Recognition of a Mucilaginibacter DoxX family protein by an antibody Fv

The starting design is an antibody Fv that sits across helices and adjoining loops of a DoxX family protein from Mucilaginibacter. Structures and outcomes alike are computed, and none has been confirmed by experiment.

Target: MTKTKLIIYWLATTLVAVGMFGSGMAQIMHAKEMIDLVVPLGYPEYLLYIIGTWKVLGAITIVVPRFPLVKEWAYAGLFFVMTGAFASHLLSGDHSLKGLAGPFFQTVFIILSWYCRPANRRLVPVNQ

Starting design: VH: QVQLVQSGAEVKKPGSSVKVSCKASGGSSGGYAISWVRQAPGQGLEWMGSIEMILGTANYAQKFQGRVTITADESTSTAYMELSSLRSEDTAVYYCARQVKGYLDHWGQGTLVTVSS VL: DIQMTQSPSSVSASVGDRVTITCRASQGVYSLLNWYQQKPGKAPKLLIYAADDLQSGVPSRFSGSGSGTDFTLTISSLQPEDFATYYCQQYRPGSTFGQGTKVEIK

This is the structural model for those sequences.
Amino acid sequence: MTKTKLIIYWLATTLVAVGMFGSGMAQIMHAKEMIDLVVPLGYPEYLLYIIGTWKVLGAITIVVPRFPLVKEWAYAGLFFVMTGAFASHLLSGDHSLKGLAGPFFQTVFIILSWYCRPANRRLVPVNQ
Amino acid sequence: QVQLVQSGAEVKKPGSSVKVSCKASGGSSGGYAISWVRQAPGQGLEWMGSIEMILGTANYAQKFQGRVTITADESTSTAYMELSSLRSEDTAVYYCARQVKGYLDHWGQGTLVTVSS
Amino acid sequence: DIQMTQSPSSVSASVGDRVTITCRASQGVYSLLNWYQQKPGKAPKLLIYAADDLQSGVPSRFSGSGSGTDFTLTISSLQPEDFATYYCQQYRPGSTFGQGTKVEIK
């Protein structure tokens, strides 16, 4: 594993963890910034608690050591939440940078974090 | 430069219908919504409904449910509002406006619809 | 159905006066409230969105505040071009306008 790949891994993982934990907590707390972004999308408002909680749990999961199978679920969850958020803003007519750029860059960092994982954080075949 | 251009003024008889067009230009041609707001002479603003231009999903105010139909032609960036079973109290200026996250940042010039016998 | 009630119905004021307009929602709307200005014969113009955010090109003498059910539009020093009718609008999905407040020359 190259030093460059490991640097990319921890940078991407830190950006995802800070972003998902912060925005997840903001959703749970109904912070103005998240209300302004999300409630106009028209989903049932209890979705803020559901998605916010999963974002916080996902952020914690990708950071802690061990549990590579649970990490796969966490990365998949974060990926679909962010691509779903991007699609939701686009299809509802919100072309603002706050609505589109956040989910887009978080998706990129999720992919980089997942792809650049060191071996001890990846799921390996059982016969290896 | 976002611009919304509406169809011209119309005079209608009670019981008929009217269809007002709203063409958006100069902005993003992708996902956006168009709201319809009317204003009777000397009265306040009244939200009628909106349409999301990509999915064609319309939402209506309860007062107009069943009488108003809002449609969109995304290929021409044009929204339409049709109001049926017209009455004299439907005489108003009908505005379209571009909706971003529920606020109406650009408005058309308005279309006067007069309902008289 | 979220009802929006503005007060007062009209305000008589002089140039330089501080003008305050209130808007009350029948149920909580978070900060999802806009303010519009309309002059006779013209389409409305967005002033404030999300309760307190100033739209681009709007003078800084306009400010908004409030959350939940009670909202305020303030004009700190009234100018001749500010004589108009002002509307609030909630957008906790669906939309409802207030009945309007006319600001007139005293």

Numbering is sequential along each chain. Light-chain Tyr30, Leu32, Tyr91 and Pro93 cover a largely nonpolar patch around target Ile35, Val39 and Pro40. Light-chain Arg92 and Asp52 form salt bridges with target Glu45 and Lys32, respectively. Heavy-chain Ser28, Ile54 and Lys101 meet target His95, Leu91 and Asp94, in that order. This design is the first lead.

1. Per the model, heavy-chain p.Ser28Asn + p.Glu52Gln probably leaves recognition of the target intact. In CDR-H1, Asn28 keeps serine's hydrogen bond to target His95 and adds packing. In CDR-H2, Glu52 only grazes target Leu91 and Ser92, whereas Gln52, whose amide can donate a hydrogen bond, engages the Leu91 backbone. The added contacts bring no evident gain, and the lead stands.

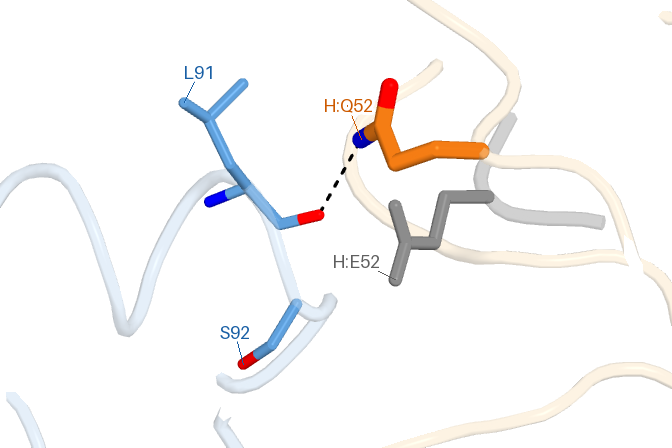
Heavy-chain p.Glu52Gln beside target Leu91 and Ser92, with the old side chain gray, the new one orange and the target's residues blue. In every panel, a dashed line is a polar contact in that particular model; a bond that most other predictions lack is treated as absent in the text.

2. The predicted outcome of heavy-chain p.Lys101Leu + light-chain p.Ser31Asp is essentially no change. In CDR-H3, Leu101 keeps lysine's contact with target Asp94 and reaches Pro40. In CDR-L1, Asp31 turns serine's packing against target Lys32 into a salt bridge but lies near target Asp36, so attraction and repulsion may cancel. Neither swap is kept.

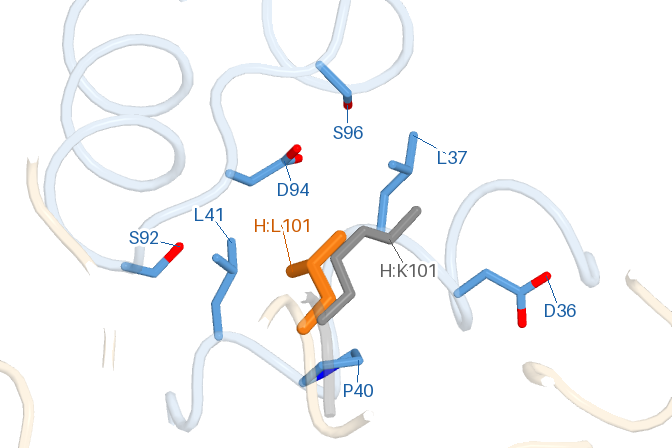
Heavy-chain p.Lys101Leu with target residues including Pro40 and Asp94.

3. When introduced into this binder, heavy-chain p.Gly31Gln + p.Lys101Trp severely impairs predicted binding. In the current lead, Gly31 of CDR-H1 skims target Leu90, Gly93 and His95, while Lys101 lies against Asp94. Both swaps add bulk, but the variant cannot be placed reliably, so crowding remains a conjecture.

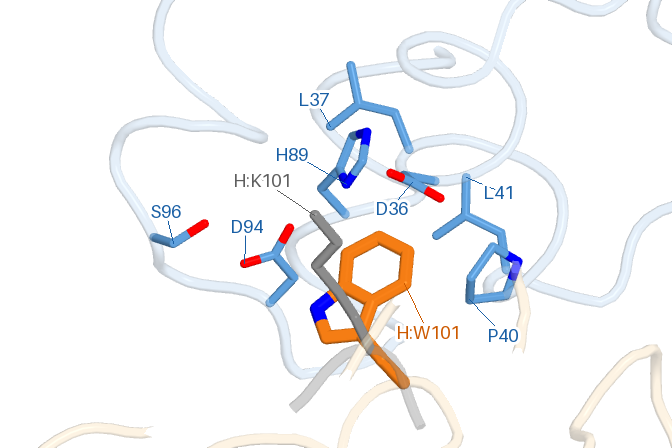
Heavy-chain p.Lys101Trp with target residues including Pro40, Leu41 and Asp94.

4. In CDR-H1 and CDR-L2, heavy-chain p.Tyr32Leu + light-chain p.Ala50Lys greatly weakens modelled binding. Tyr32 originally brushes target Gly93, and Ala50 brushes target Lys32 and Asp36. A long cationic side chain might fit poorly beside target Lys32, although no dependable pose emerges to show this.

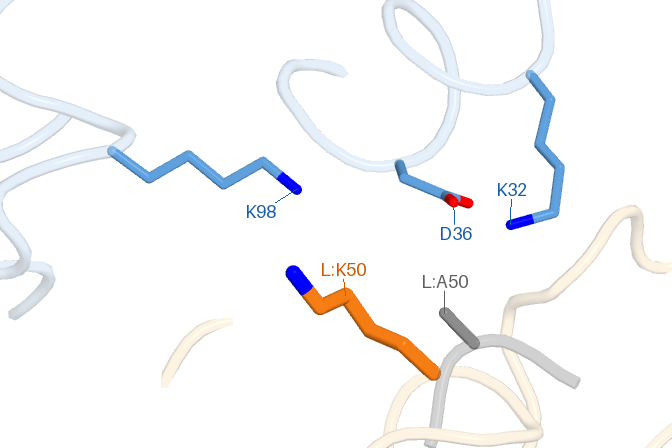
Light-chain p.Ala50Lys with target Lys32, Asp36 and Lys98.

5. Per the model, heavy-chain p.Lys101Leu + light-chain p.Leu32His probably impairs recognition severely. The variant has no trustworthy pose. Leu101 is tolerated in design 2, so suspicion falls on His32 in CDR-L1, which puts a polar ring where leucine nestles against target Ile35, Val39 and Pro40.

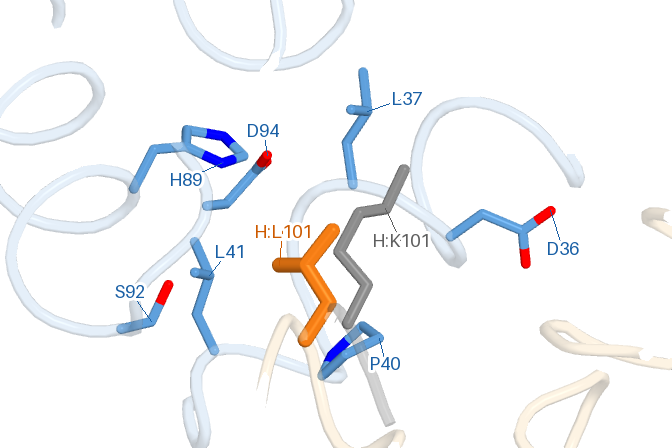
Heavy-chain p.Lys101Leu with target residues including Pro40, Ser92 and Asp94.

6. The computed outcome of heavy-chain p.Leu55Lys + light-chain p.Ser31Arg is a large loss. In the current lead, Leu55 of CDR-H2 lightly touches target Leu91, and Ser31 rests against target Lys32. The swaps bring positive charge toward a hydrocarbon side chain and a like charge, respectively. Either could be costly, and the uncertain pose cannot distinguish them.

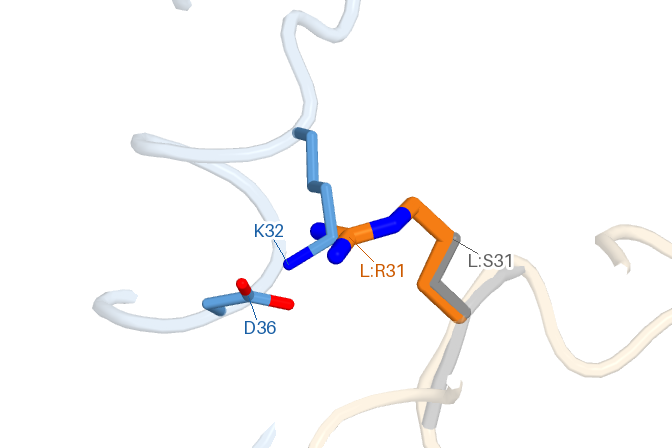
Light-chain p.Ser31Arg, laid onto the earlier design's pose, with target Lys32 and Asp36.

7. When introduced into this binder, light-chain p.Asp53Asn + p.Pro93Gly has no appreciable effect on predicted binding. In CDR-L2, Asn53 removes a like-charge encounter with target Asp36 and only grazes Lys32. In CDR-L3, Gly93 gives up proline's packing against target Val39 and Gly42. The effects may offset each other, or both may be minor; the lead is unchanged.

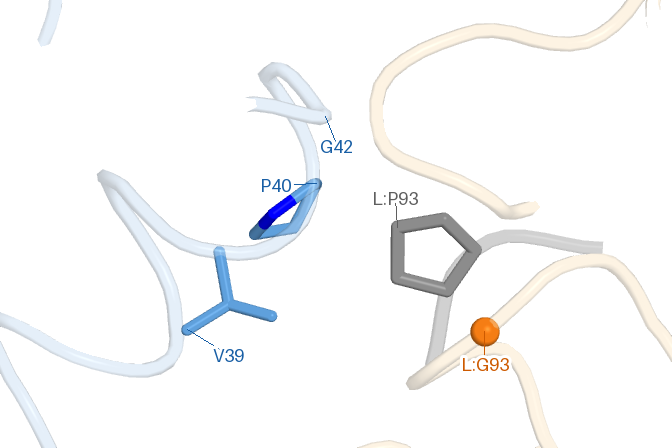
Light-chain p.Pro93Gly with target Val39, Pro40 and Gly42.

8. In CDR-H1 and CDR-H2, heavy-chain p.Tyr32Leu + p.Glu52Gln leaves modelled binding about as it is. Leu32 loses tyrosine's faint contact with target Gly93, while Gln52 again bonds to the target Leu91 backbone and also leans on that residue. Nearby, heavy-chain Val100 gains contact with target Asp94, and Lys101 with Pro40 and Leu41. The pair is not kept, but tolerance of Leu32 points to light-chain Lys50 as the likelier liability in design 4.

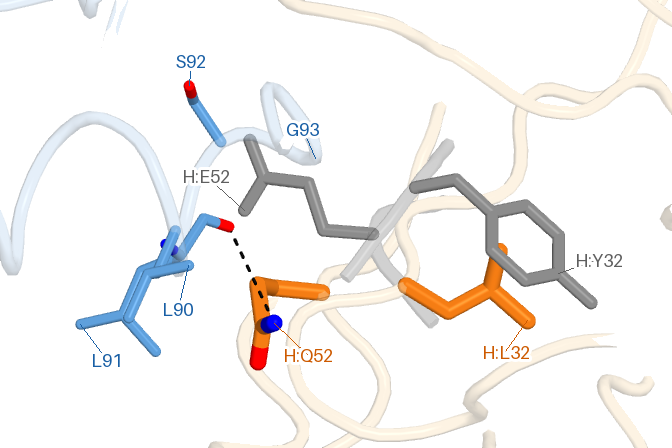
Heavy-chain p.Tyr32Leu + p.Glu52Gln with target Leu90, Leu91, Ser92 and Gly93.

9. Per the model, heavy-chain p.Glu52Gln + p.Lys101Pro probably enhances recognition. Gln52 makes its hydrogen bond to the target Leu91 backbone, and Pro101 extends lysine's contact with target Asp94 to Pro40 and Ser92. Proline's compact ring may fit between these two stretches of the target while stiffening CDR-H3. Earlier pairs containing Gln52 are neutral, which suggests a role for proline, though it is not tested alone. This design becomes the current lead.

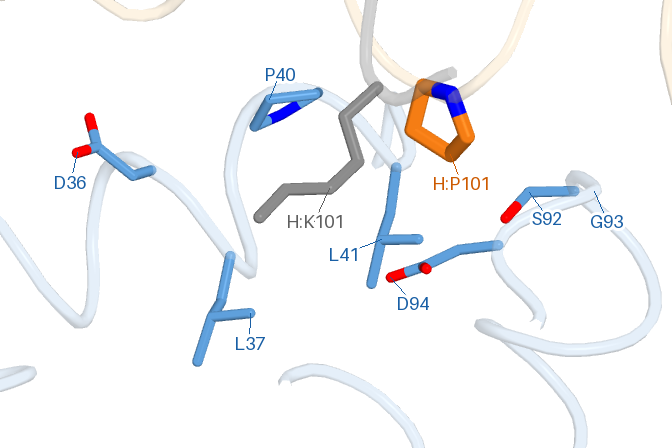
Heavy-chain p.Lys101Pro with target residues including Pro40, Ser92 and Asp94.

10. The predicted outcome of heavy-chain p.Ala33Tyr + p.Val100Phe is an improvement. In CDR-H1, Tyr33 lies against target Ser92, which alanine hardly reaches. In CDR-H3, Phe100 rests on target Asp94, where valine only skims Gly93. The broad rings plausibly fill spare room along this loop, outweighing a lost backbone hydrogen bond between heavy-chain Gly31 and target Gly93. Both swaps enter the current lead.

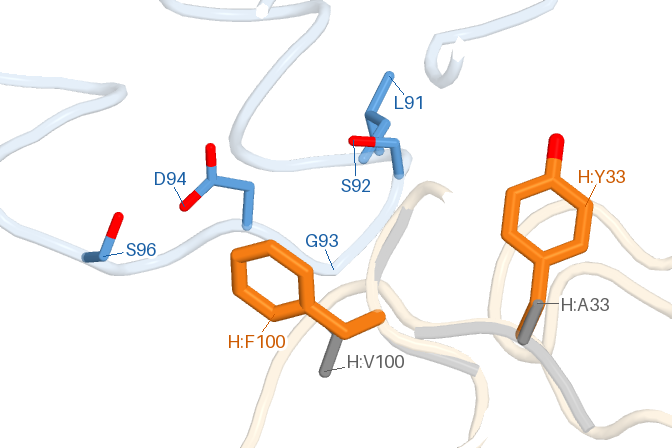
Heavy-chain p.Ala33Tyr + p.Val100Phe with target Leu91, Ser92, Gly93, Asp94 and Ser96.

11. When introduced into the current lead, heavy-chain p.Tyr33Arg + p.Phe100Asn impairs predicted binding. Arg33 retains only a glancing contact with target Ser92, as does Asn100 with Gly93 and Asp94, and heavy-chain Pro101 loses a contact with target Leu41. Although this target surface is polar, it appears to reward aromatic coverage more than these polar partners.

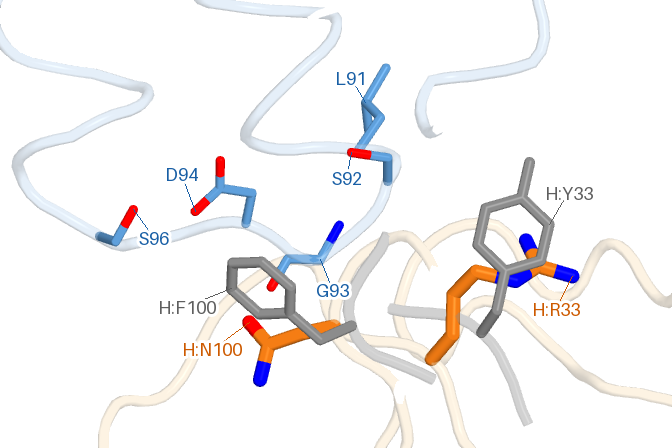
Heavy-chain p.Tyr33Arg + p.Phe100Asn with target Leu91, Ser92, Gly93, Asp94 and Ser96.

12. In CDR-H2 and CDR-H3, heavy-chain p.Leu55Asn + p.Gly102Ser sharply weakens modelled binding. In the current lead, Leu55 just reaches target Leu91, and Gly102 just reaches Pro40. No reliable pose remains. As in design 6, position 55 turns polar, but serine might equally disturb a loop shape that depends on glycine.

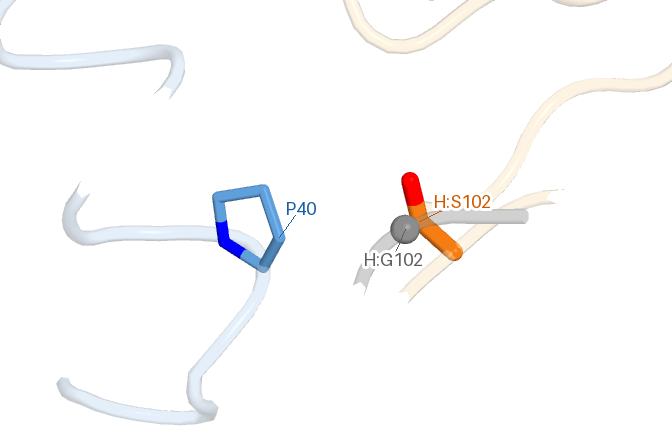
Heavy-chain p.Gly102Ser with target Pro40.

13. Per the model, heavy-chain p.Pro101Ile + light-chain p.Tyr91Phe probably impairs recognition severely. Of proline's contacts with target Pro40, Leu41, Ser92 and Asp94, Ile101 keeps only the last. Heavy-chain Gly31 also trades a backbone hydrogen bond to target His95 for one to Gly93. In CDR-L3, Phe91 preserves tyrosine's packing against target Pro40, so position 101 is the likelier cause, although the missing hydroxyl may contribute.

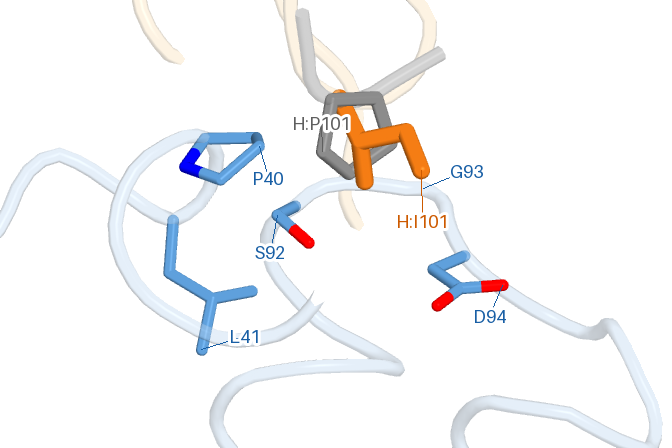
Heavy-chain p.Pro101Ile with target residues including Pro40, Leu41, Ser92 and Asp94.

14. The computed outcome of heavy-chain p.Ser29Asp + p.Pro101Leu is a loss. In CDR-H1, Asp29 is as marginal to target His95 as serine is. Leu101 holds target Pro40 and Asp94 but releases Leu41 and Ser92. Heavy-chain Gly31 again switches partners, and Phe100 gains contact with target Gly93. Nonpolar character alone seems insufficient to reproduce proline's fit.

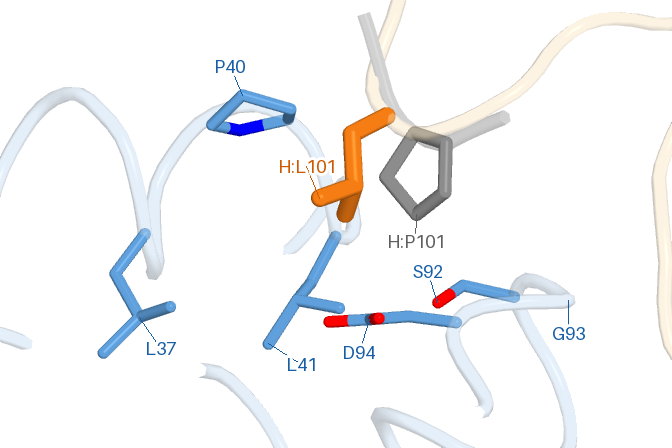
Heavy-chain p.Pro101Leu with target residues including Pro40, Leu41, Ser92 and Asp94.

15. When introduced into the current lead, heavy-chain p.Gly30Pro + light-chain p.Arg92Leu impairs predicted binding. In CDR-L3, Leu92 forfeits arginine's salt bridge and packing with target Glu45 and merely brushes Val39. In CDR-H1, Pro30 grazes target His95 as glycine does, but heavy-chain Ser28 and Gly31 lose their hydrogen bonds to it. Either disruption could explain the loss, despite new bonds from heavy-chain Gly31 to target Gly93 and light-chain Ser31 to target Asp36.

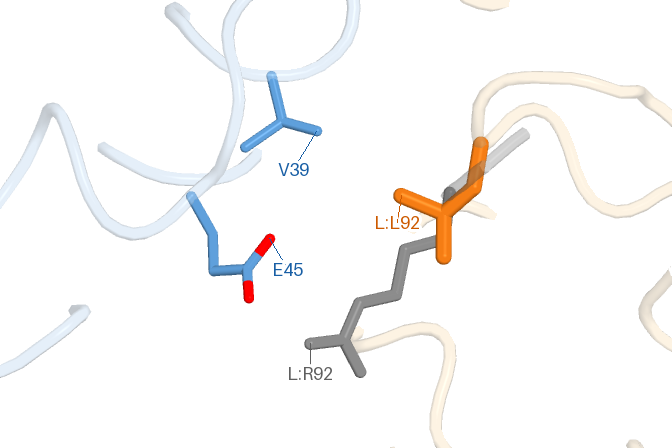
Light-chain p.Arg92Leu with target Val39 and Glu45.

16. In CDR-H3 and CDR-L1, heavy-chain p.Pro101Leu + light-chain p.Leu32Phe greatly weakens modelled binding. The swaps replace two residues that contact target Pro40, and the variant cannot be positioned with confidence. Leu101 accompanies a milder loss in design 14, so Phe32 probably adds harm. Together with design 5, this suggests that the patch at target Ile35, Val39 and Pro40 prefers leucine's shape to an aromatic ring.

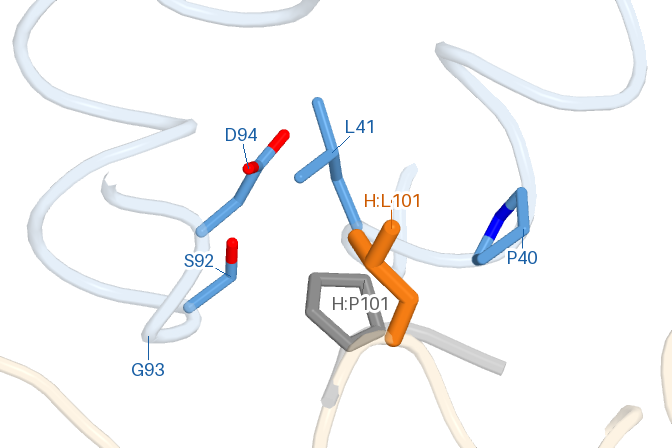
Heavy-chain p.Pro101Leu with target Pro40, Leu41, Ser92, Gly93 and Asp94.

17. Per the model, heavy-chain p.Gly31Leu + p.Leu104Phe probably enhances recognition. In CDR-H1, Leu31 keeps glycine's backbone hydrogen bond to target His95 and adds a nonpolar contact with Leu90, while heavy-chain Leu55 settles against target Leu91. Position 104 in CDR-H3 makes no persistent target contact with either side chain, so any contribution would be indirect. Both swaps are kept.

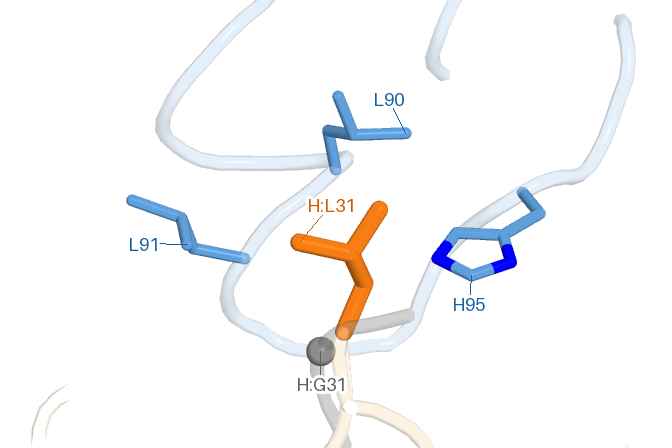
Heavy-chain p.Gly31Leu with target Leu90, Leu91 and His95.

Design 17 is the best overall, with a confidently modelled interface and much better predicted binding than the start. It carries heavy-chain p.Gly31Leu + p.Ala33Tyr + p.Glu52Gln + p.Val100Phe + p.Lys101Pro + p.Leu104Phe and the original light chain.

Final design: VH: QVQLVQSGAEVKKPGSSVKVSCKASGGSSGLYYISWVRQAPGQGLEWMGSIQMILGTANYAQKFQGRVTITADESTSTAYMELSSLRSEDTAVYYCARQFPGYFDHWGQGTLVTVSS VL: DIQMTQSPSSVSASVGDRVTITCRASQGVYSLLNWYQQKPGKAPKLLIYAADDLQSGVPSRFSGSGSGTDFTLTISSLQPEDFATYYCQQYRPGSTFGQGTKVEIK

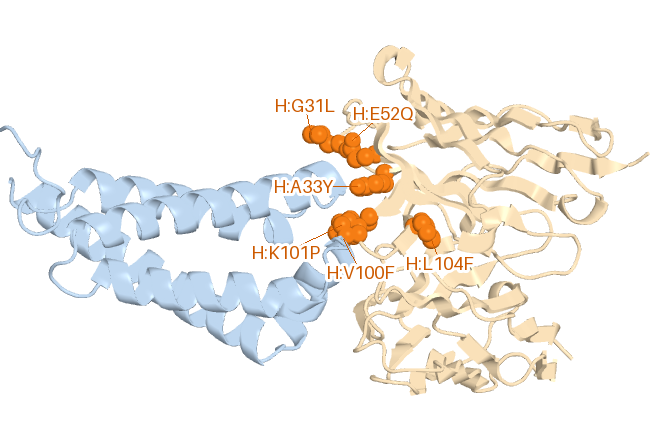
The whole final complex, with the target pale blue, the binder pale orange and the side chains that differ from the start as orange spheres.

Against this target, the predictions favor close coverage of two neighboring surfaces. The first takes light-chain leucine at 32 over target Ile35, Val39 and Pro40, tyrosines at 30 and 91, and arginine at 92 to pair with target Glu45. The second, from target Leu90 to His95, takes heavy-chain leucines at 31 and 55, aromatic rings at 33 and 100, and glutamine at 52 as a donor to the Leu91 backbone. Proline at heavy-chain 101 spans the two.

The predictions disfavor aromatic rings at light-chain 32, positive charges near target Lys32, polar replacements at heavy-chain 33, 55 and 100, larger side chains in place of heavy-chain Pro101, and loss of the salt bridge to target Glu45. Because every design pairs two swaps, each single-position preference remains an inference.